# Designing a minibinder for a cyanobacterial phosphatase

The starting design is a 64-residue minibinder that lays two helices and a tail against a protein tyrosine phosphatase from Cyanophyceae. All structures and binding effects here are computed estimates that experiments would have to confirm.

Target: MQKILFLCTGNYYRSRFSEYLFNDLASKKGIKWQADSRGLNVDPKSGNVGAISSEVLKTLASLGLQIDSVSLREPMQVKQTDLENATEIIAVDEVAHRPLMQSKFPEWVDKVEYWGVKDLDEHPDQPPLLQLQNNIHLLLEKLD

Starting design: QQNLSREERIRLYNRRIQELREQYFGNQNLSIEEYQRRYQQYRREQQRYRRELGLEGVKGLIQI

Co-folded model of the target and the binder:
């Protein structure tokens, strides 16, 4: 079982969606990869409501995923061991995440694949979760 | 709201914004044109909630 690690800033929205969608699609396709996710700057005082974005949960449900109590874990800060244990590492927004990688894990900054998926409040041209959905389908085609 | 601390107003704002995100964006069958219309409405409502809660000019309210 190969491991992929999705990173965003808070591990509440983009990386959580990516983890759950990847795992559902990989399982359905018989692809022997499993995803996890972490945040590069998890802030317990961020003001986020609940353990995971309700937009993520509703979007996953609309795609046919059944996410029950397992999605209740709190956001988790990435540690060096998480990076070491992953076969592939994807940070979803290079503009935001490359500087954080450089600051916190400088030896890893060039070992990460970077996407360009902005959060909603950064005025993305397309829905962030739709962009992630498309990227994950392309990723799974490569990993098949 | 008359007796809410700044911290309580931020939490209330963030709750309202999460509900709004779910309402407008929690289904990905939107055309790009419909997404842009909803995004404009989302931003207008976000600004309205900021005014109602006295949080205009406050930065860093939600990072995801």
């Amino acid at each position: 079982m190969q491991k992929i690690l999705f990173l965003c800033t808070g591990n509440y929205y983009r990386s959580r969606f990516s983890e759950y969608l990847f795992n559902d699609l990989a399982s359905k396709k018989g692809i022997k990869w499993q995803a996890d996710s972490r945040g590069l700057n998890v802030d317990p005082k961020s003001g986020n409501v609940g353990a995971i974005s309700s937009e993520v949960l509703k979007t996953l449900a609309s795609l046919g995923l059944q996410i029950d109590s397992v999605s209740l874990r709190e956001p988790m800060q990435v540690k060096q061991t998480d990076l070491e244990n992953a076969t592939e590492i994807i940070a979803v927004d290079e503009v935001a995440h490359r500087p954080l990688m450089q600051s916190k894990f400088p030896e890893w900054v060039d070992k990460v694949e970077y996407w360009g998926v902005k959060d909603l409040d950064e005025h993305p041209d397309q829905p962030p979760l739709l962009q992630l959905q498309n990227n994950i389908h392309l990723l799974l085609e490569k990993l098949d | 709201q008359q007796n809410l601390s700044r911290e309580e107003r931020i939490r209330l704002y963030n709750r309202r914004i999460q509900e709004l995100r779910e309402q407008y964006f929690g289904n990905q069958n939107l055309s790009i044109e419909e997404y842009q219309r909803r995004y404009q409405q989302y931003r207008r409502e976000q600004q309205r909630y900021r005014r109602e809660l006295g949080l205009e000019g406050v930065k860093g309210l939600i990072q995801i």

The binder's first helix runs past target Gly47, Ser54, Glu55 and Lys58. Its second follows the target loop from Leu120 to Pro127, and its tail reaches target Gly10 and Tyr13. Each variant is built on, and compared with, the best design so far, called the baseline. Residues belong to the binder unless marked as the target's.

## Variant 1

Leucine goes in place of Gln28, a loop residue resting on target Thr59, and alanine in place of Ile62, which grazes target Asn48 and Asp121.

The pair is predicted to be helpful and becomes the baseline. Leu28 keeps target Thr59 and adds target Leu63, Leu129, Leu130 and Gln133, while Ala62 makes little contact. Covering this leucine-rich patch with a nonpolar side chain probably explains the gain, although neither edit appears alone.

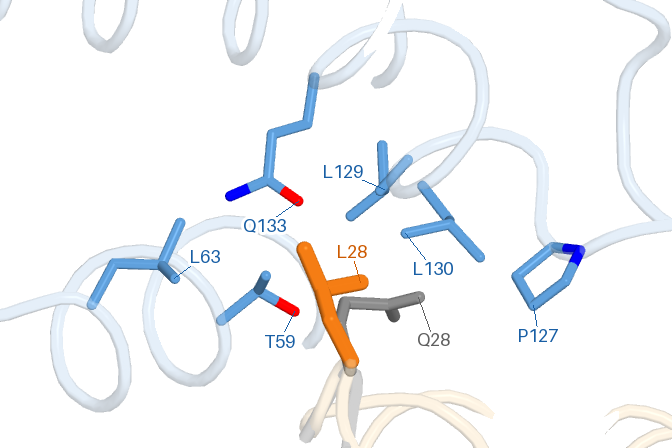
Leucine in place of Gln28 near target Thr59, Leu63, Leu129 and Leu130, with the old side chain gray, the new one orange and target residues blue. Here and below, any dashes link polar atoms that lie close in one sampled model; only those that persist from model to model count as bonds in the text.

## Variant 2

The first helix takes glutamate in place of Asn14, which hydrogen-bonds to the backbone of target Ser46 and Gly47, and lysine in place of Arg21. That arginine lies against target Glu55 and Leu120 and forms a salt bridge with target Asp119.

These edits are predicted to be very harmful. No reliable binding arrangement emerges. Glutamate may sit poorly against backbone carbonyls, and lysine offers fewer hydrogen bonds than arginine.

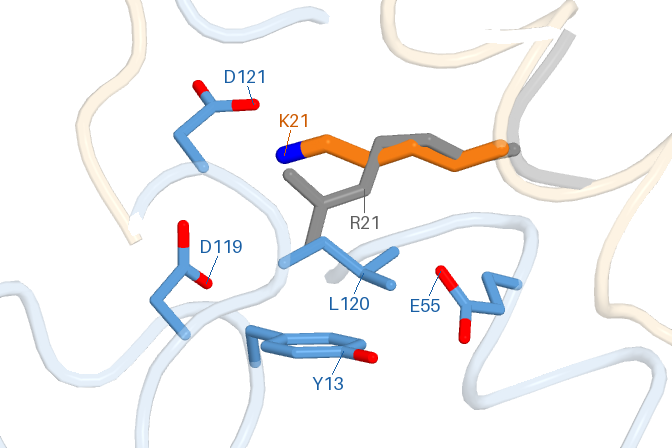
Lysine in place of Arg21, overlaid on the baseline pose near target Glu55, Asp119 and Asp121.

## Variant 3

Proline goes in place of both Arg21, the partner of target Asp119, and Gln23, which only brushes target Lys58.

The change is predicted to be severely harmful, and the binder's placement becomes uncertain. Proline lacks the amide hydrogen a helix needs, so two of them probably distort the first helix, besides removing the salt bridge.

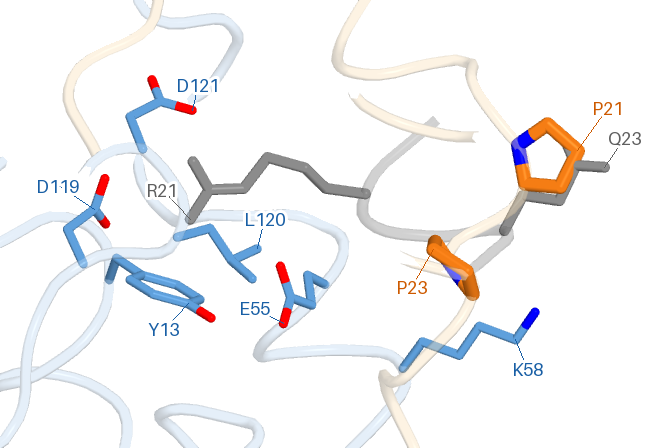
Prolines in place of Arg21 and Gln23, overlaid on the baseline pose near target Lys58 and Asp119.

## Variant 4

Alanine goes in place of Asn14, beside target Ser46 and Gly47, and aspartate in place of Gln18, which leans on target Tyr12.

Together they are predicted to be helpful, giving a new baseline. Ala14 still touches target Gly47, and Asp18 hydrogen-bonds to both the side chain and backbone of target Ser54. Ala62 gains a backbone bond to target Ser46, though Arg21 loses target Asp119. A short carboxylate plausibly suits the serine at the start of a target helix, while alanine favors the binder's own helix.

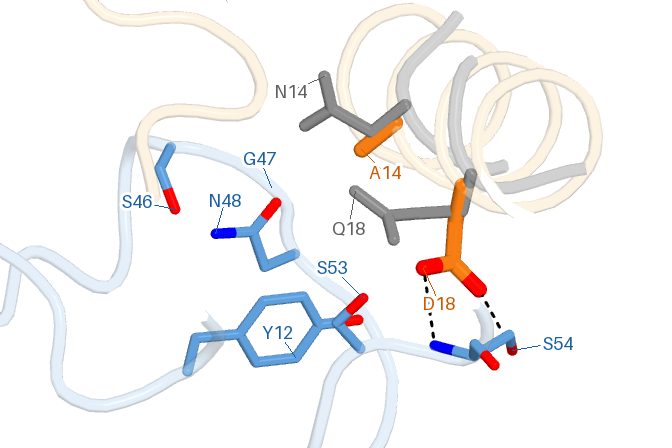
Aspartate in place of Gln18 and alanine in place of Asn14, near target Tyr12, Gly47 and Ser54.

## Variant 5

This variant has alanine in place of Gly26, which skims target Glu55, Lys58 and Thr59, and leucine in place of Tyr39. The tyrosine hydrogen-bonds to the backbone of target Leu120 and His123 and also touches target Pro124.

The edits are predicted to be harmless but bring no gain, so the baseline stays. Ala26 settles against target Glu55 and Lys58, whereas Leu39 keeps only target His123. Arg21 regains target Asp119 as Arg43 loses target Asp121. Gains and losses appear to cancel.

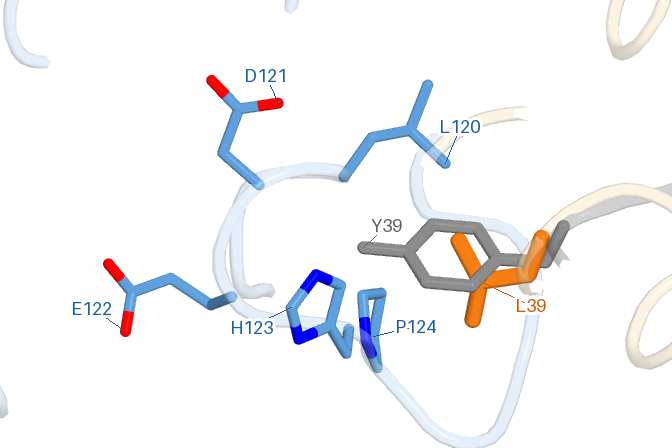
Leucine in place of Tyr39 near target Leu120, His123 and Pro124.

## Variant 6

Arginine goes in place of Asp18, the partner of target Ser54, and glutamine in place of Leu28 on the leucine patch. Glutamine in place of Asn3 and alanine in place of Arg38 alter residues without stable target contacts.

The combination is predicted to be very harmful, with no dependable model of the complex. Disturbing the serine bonds and the nonpolar patch together is a likely cause.

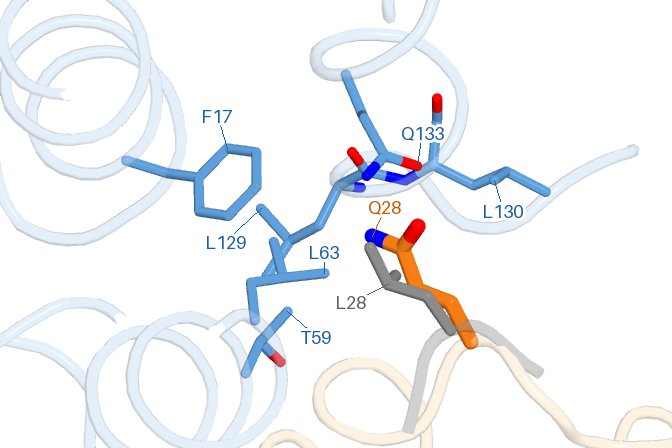
Glutamine in place of Leu28, overlaid on the baseline pose near target Leu63, Leu129 and Leu130.

## Variant 7

Alanine goes in place of Glu22, which lies against target Ser54, Glu55 and Lys58, and histidine in place of Arg43, which forms a salt bridge and a hydrogen bond with target Asp121.

This pair is predicted to be neutral and is not kept. Ala22 touches target Ser54 and bonds through its backbone to target Lys58. His43 has no lasting contact, but Gln36 gains bonds to target His123 and Asp125. Neither original side chain seems essential.

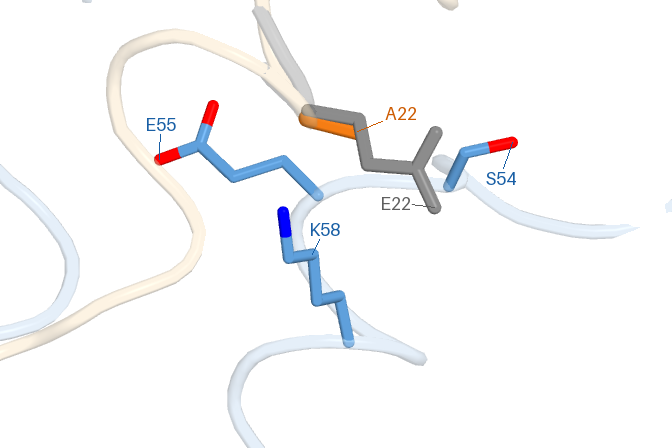
Alanine in place of Glu22 near target Ser54, Glu55 and Lys58.

## Variant 8

Glutamate goes in place of Tyr35, which covers target Asp125 to Pro127 and bonds to the backbone of target Pro124. The tail takes valine in place of Leu61, in faint contact with target Lys45 and Ser46.

The result is predicted to be strongly harmful. The binder shifts, Glu35 finds no steady partner, and Val61 only grazes target Asp121. An acid probably cannot replace a ring on this acidic, proline-rich loop.

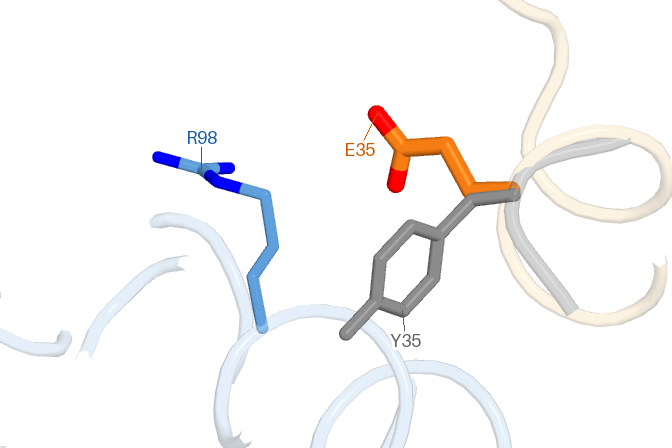
Glutamate in place of Tyr35, with the old binder overlaid on the new pose and target Arg98 drawn.

## Variant 9

Lysine goes in place of Arg21, now at target Leu120 and Asp121, and aspartate in place of Glu22, at target Ser54, Glu55 and Lys58. Tyrosine in place of Asn27 and phenylalanine in place of Leu61 enlarge residues that skim target Thr59 and target Lys45 and Ser46, respectively.

The set is predicted to be very harmful. Yet Lys21 keeps both partners, Tyr27 bonds to target Lys58, and Phe61 touches target Gly47. Asp22 has only a backbone bond to target Lys58, and Asp18 and Tyr35 lose their bonds to the target backbone. Those losses may matter, but no single edit clearly explains them.

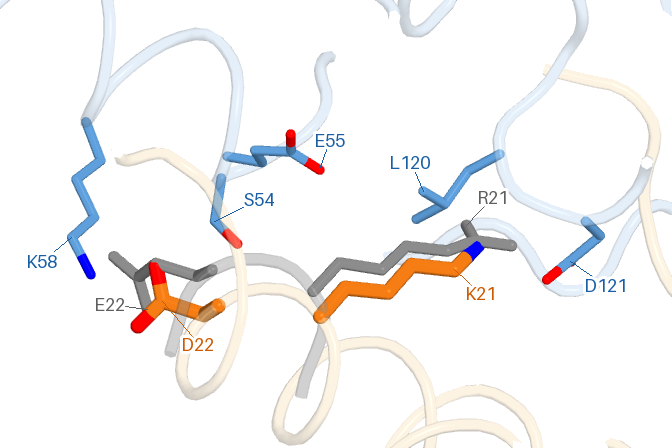
Aspartate in place of Glu22 and lysine in place of Arg21, near target Ser54, Lys58 and Asp121.

## Variant 10

Asparagine goes in place of Ala14, at target Gly47, and glutamine in place of Asp18, at target Ser54. Leucine in place of Ile17 changes a residue without steady contacts, and phenylalanine goes in place of Ala62, whose backbone bonds to target Ser46.

The variant is predicted to be harmful. Asn14 bonds to target Gly47 and Gln18 to target Tyr12, while Phe62 rests on target Asp121. The hydrogen bonds to target Ser54 and Ser46 disappear, which may account for the decline.

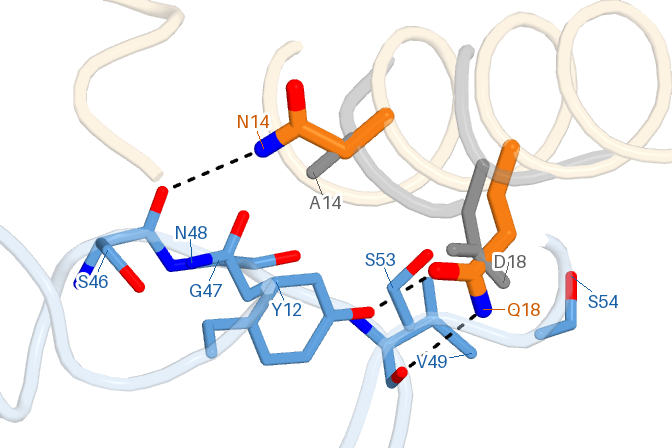
Glutamine in place of Asp18 and asparagine in place of Ala14, near target Tyr12, Gly47 and Ser54.

## Variant 11

Three edits recur: alanine in place of Gly26 near target Glu55, leucine in place of Tyr39 at target Leu120 and His123, and histidine in place of Arg43 at target Asp121. They join tyrosine in place of Ile64, which touches target Tyr12, Tyr13 and Asp119.

This combination is predicted to be helpful, and all four enter the baseline. Tyr64 lies against both target tyrosines and makes a backbone bond with target Gly10. Ala26 meets target Glu55 and Lys58, Leu39 covers target Leu120 and His123, and His43 now hydrogen-bonds to those last two. Arg21 regains target Asp119.

Aromatic packing at the tail may contribute. The smaller Leu39 may also make room for His43, which found no partner alongside Tyr39.

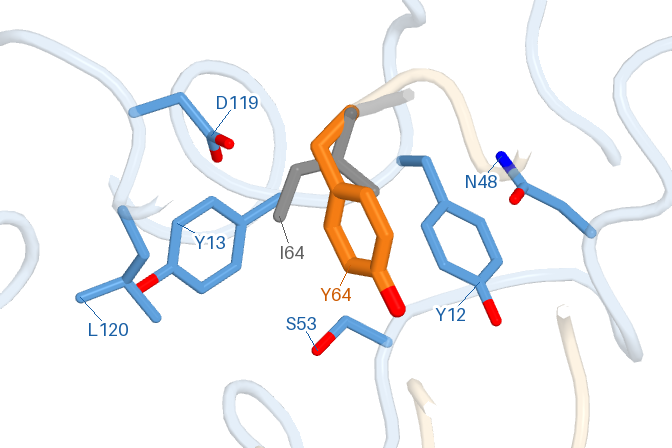
Tyrosine in place of Ile64 near target Tyr12, Tyr13 and Asp119.

## Variant 12

Glutamine goes in place of Arg11, which brushes target Gly47 and Val49, and arginine in place of Phe25, which rests on target Glu55 and Leu120.

The pair is predicted to be severely harmful. Gln11 has no stable contact, Arg25 merely grazes target Glu74, and Ala26 loses both partners. Target Leu120 probably favors a nonpolar ring over a charge.

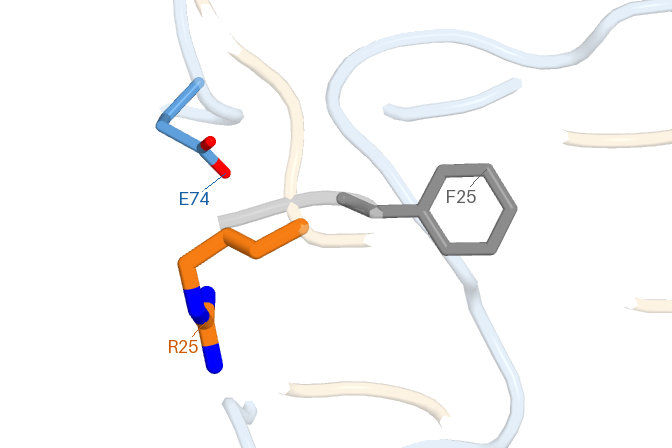
Arginine in place of Phe25, with the old binder overlaid on the new pose and target Glu74 drawn.

## Variant 13

The second helix takes valine in place of Leu39 and glutamate in place of His43. Both originals contact target Leu120 and His123, and the histidine also touches target Asp121.

These edits are predicted to be very harmful. Both positions leave that loop, with Val39 just brushing target Ser54. Valine may be too short, and glutamate is probably repelled by target Asp121.

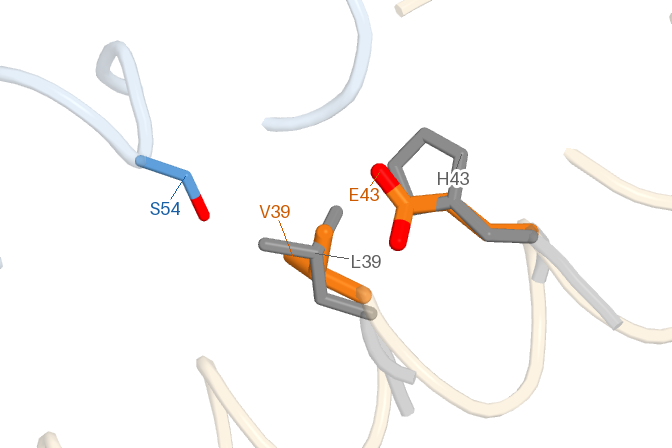
Glutamate in place of His43 and valine in place of Leu39, with the old binder overlaid on the new pose and target Ser54 drawn.

## Variant 14

Arginine again goes in place of Phe25, at target Glu55 and Leu120, now with phenylalanine in place of Tyr64, at target Gly10, Tyr12 and Tyr13.

The outcome is predicted to be strongly harmful. Phe64 preserves the tail's contacts and adds target Asn48, but Arg25 loses target Leu120. Since variant 12 shares this arginine, it is the likelier cause.

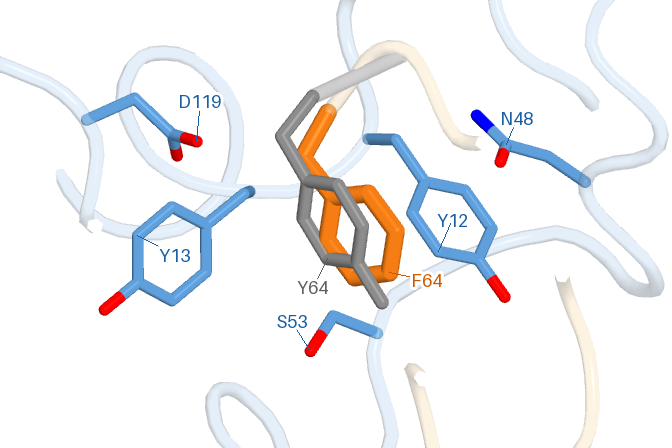
Phenylalanine in place of Tyr64 near target Tyr12, Tyr13 and Asn48.

## Variant 15

Valine goes in place of Glu22, at target Ser54, Glu55 and Lys58, and glutamate in place of Tyr64, beside the two target tyrosines.

The variant is predicted to be very harmful, and its position on the target is unresolved. Glutamate removes the ring and brings a charge near target Asp119, a plausible penalty. Valine may also weaken the helix.

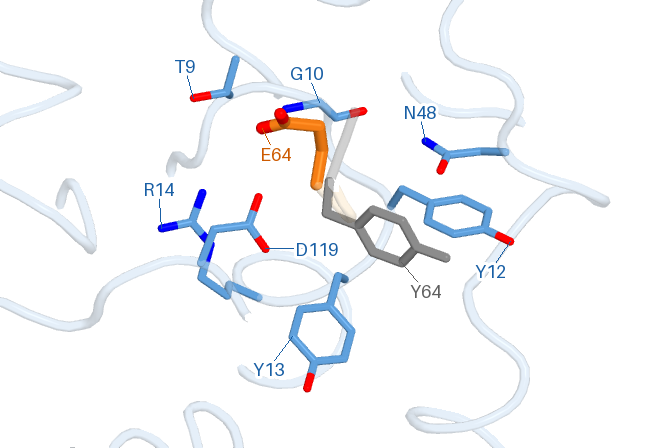
Glutamate in place of Tyr64 near target Tyr12, Tyr13 and Asp119.

## Variant 16

Aspartate goes in place of Arg21, which touches target Leu120 and forms salt bridges with target Asp119 and Asp121. Glutamine goes in place of Glu22, at target Ser54, Glu55 and Lys58.

The edits are predicted to be severely harmful. Asp21 pairs with target Lys58 and Ser54 instead, Gln22 has no steady partner, and Tyr42 loses its bond to target Asp121. Reversing the charge beside two target aspartates is the probable cause.

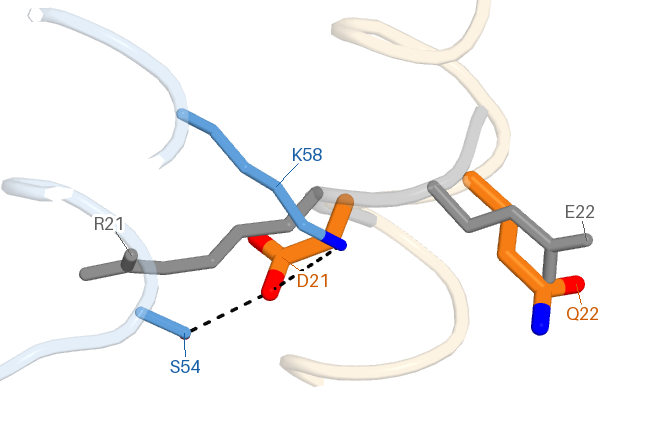
Aspartate in place of Arg21 and glutamine in place of Glu22, with the old binder overlaid on the new pose near target Ser54 and Lys58.

## What this target favors

Variant 11 is the best design, with a confidently modelled interface and far better predicted binding than the start. It carries Ala14, Asp18, Ala26, Leu28, Leu39, His43, Ala62 and Tyr64.

Final design: QQNLSREERIRLYARRIDELREQYFANLNLSIEEYQRRLQQYHREQQRYRRELGLEGVKGLAQY

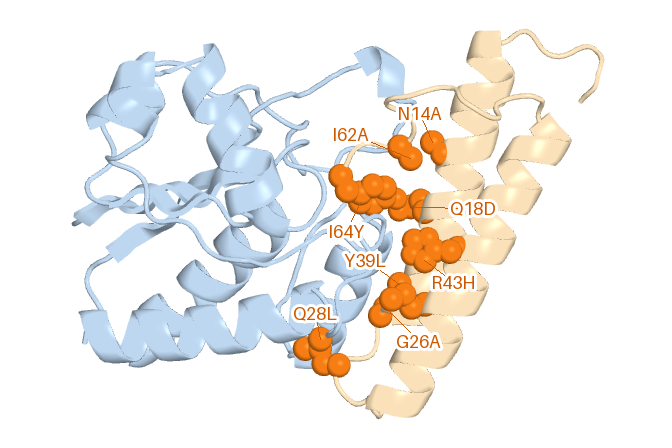
The final complex, with the target pale blue, the binder pale orange and side chains that differ from the start as orange spheres.

Because every variant combines edits, individual preferences remain inferences. The predictions favor nonpolar packing from Leu28 on the target's leucine patch and from Phe25 and Leu39 on target Leu120. They also favor rings at position 35, against target Pro127, and at position 64, against target Tyr12 and Tyr13.

Among polar contacts, they favor aspartate at 18 for target Ser54, arginine at 21 for target Asp119 and Asp121, and histidine at 43 when paired with Leu39. Alanine fits at 14, 26 and 62. They disfavor prolines in the first helix, arginine at 25, and acids at 21, 35, 43 or 64, all near the target's acidic loop.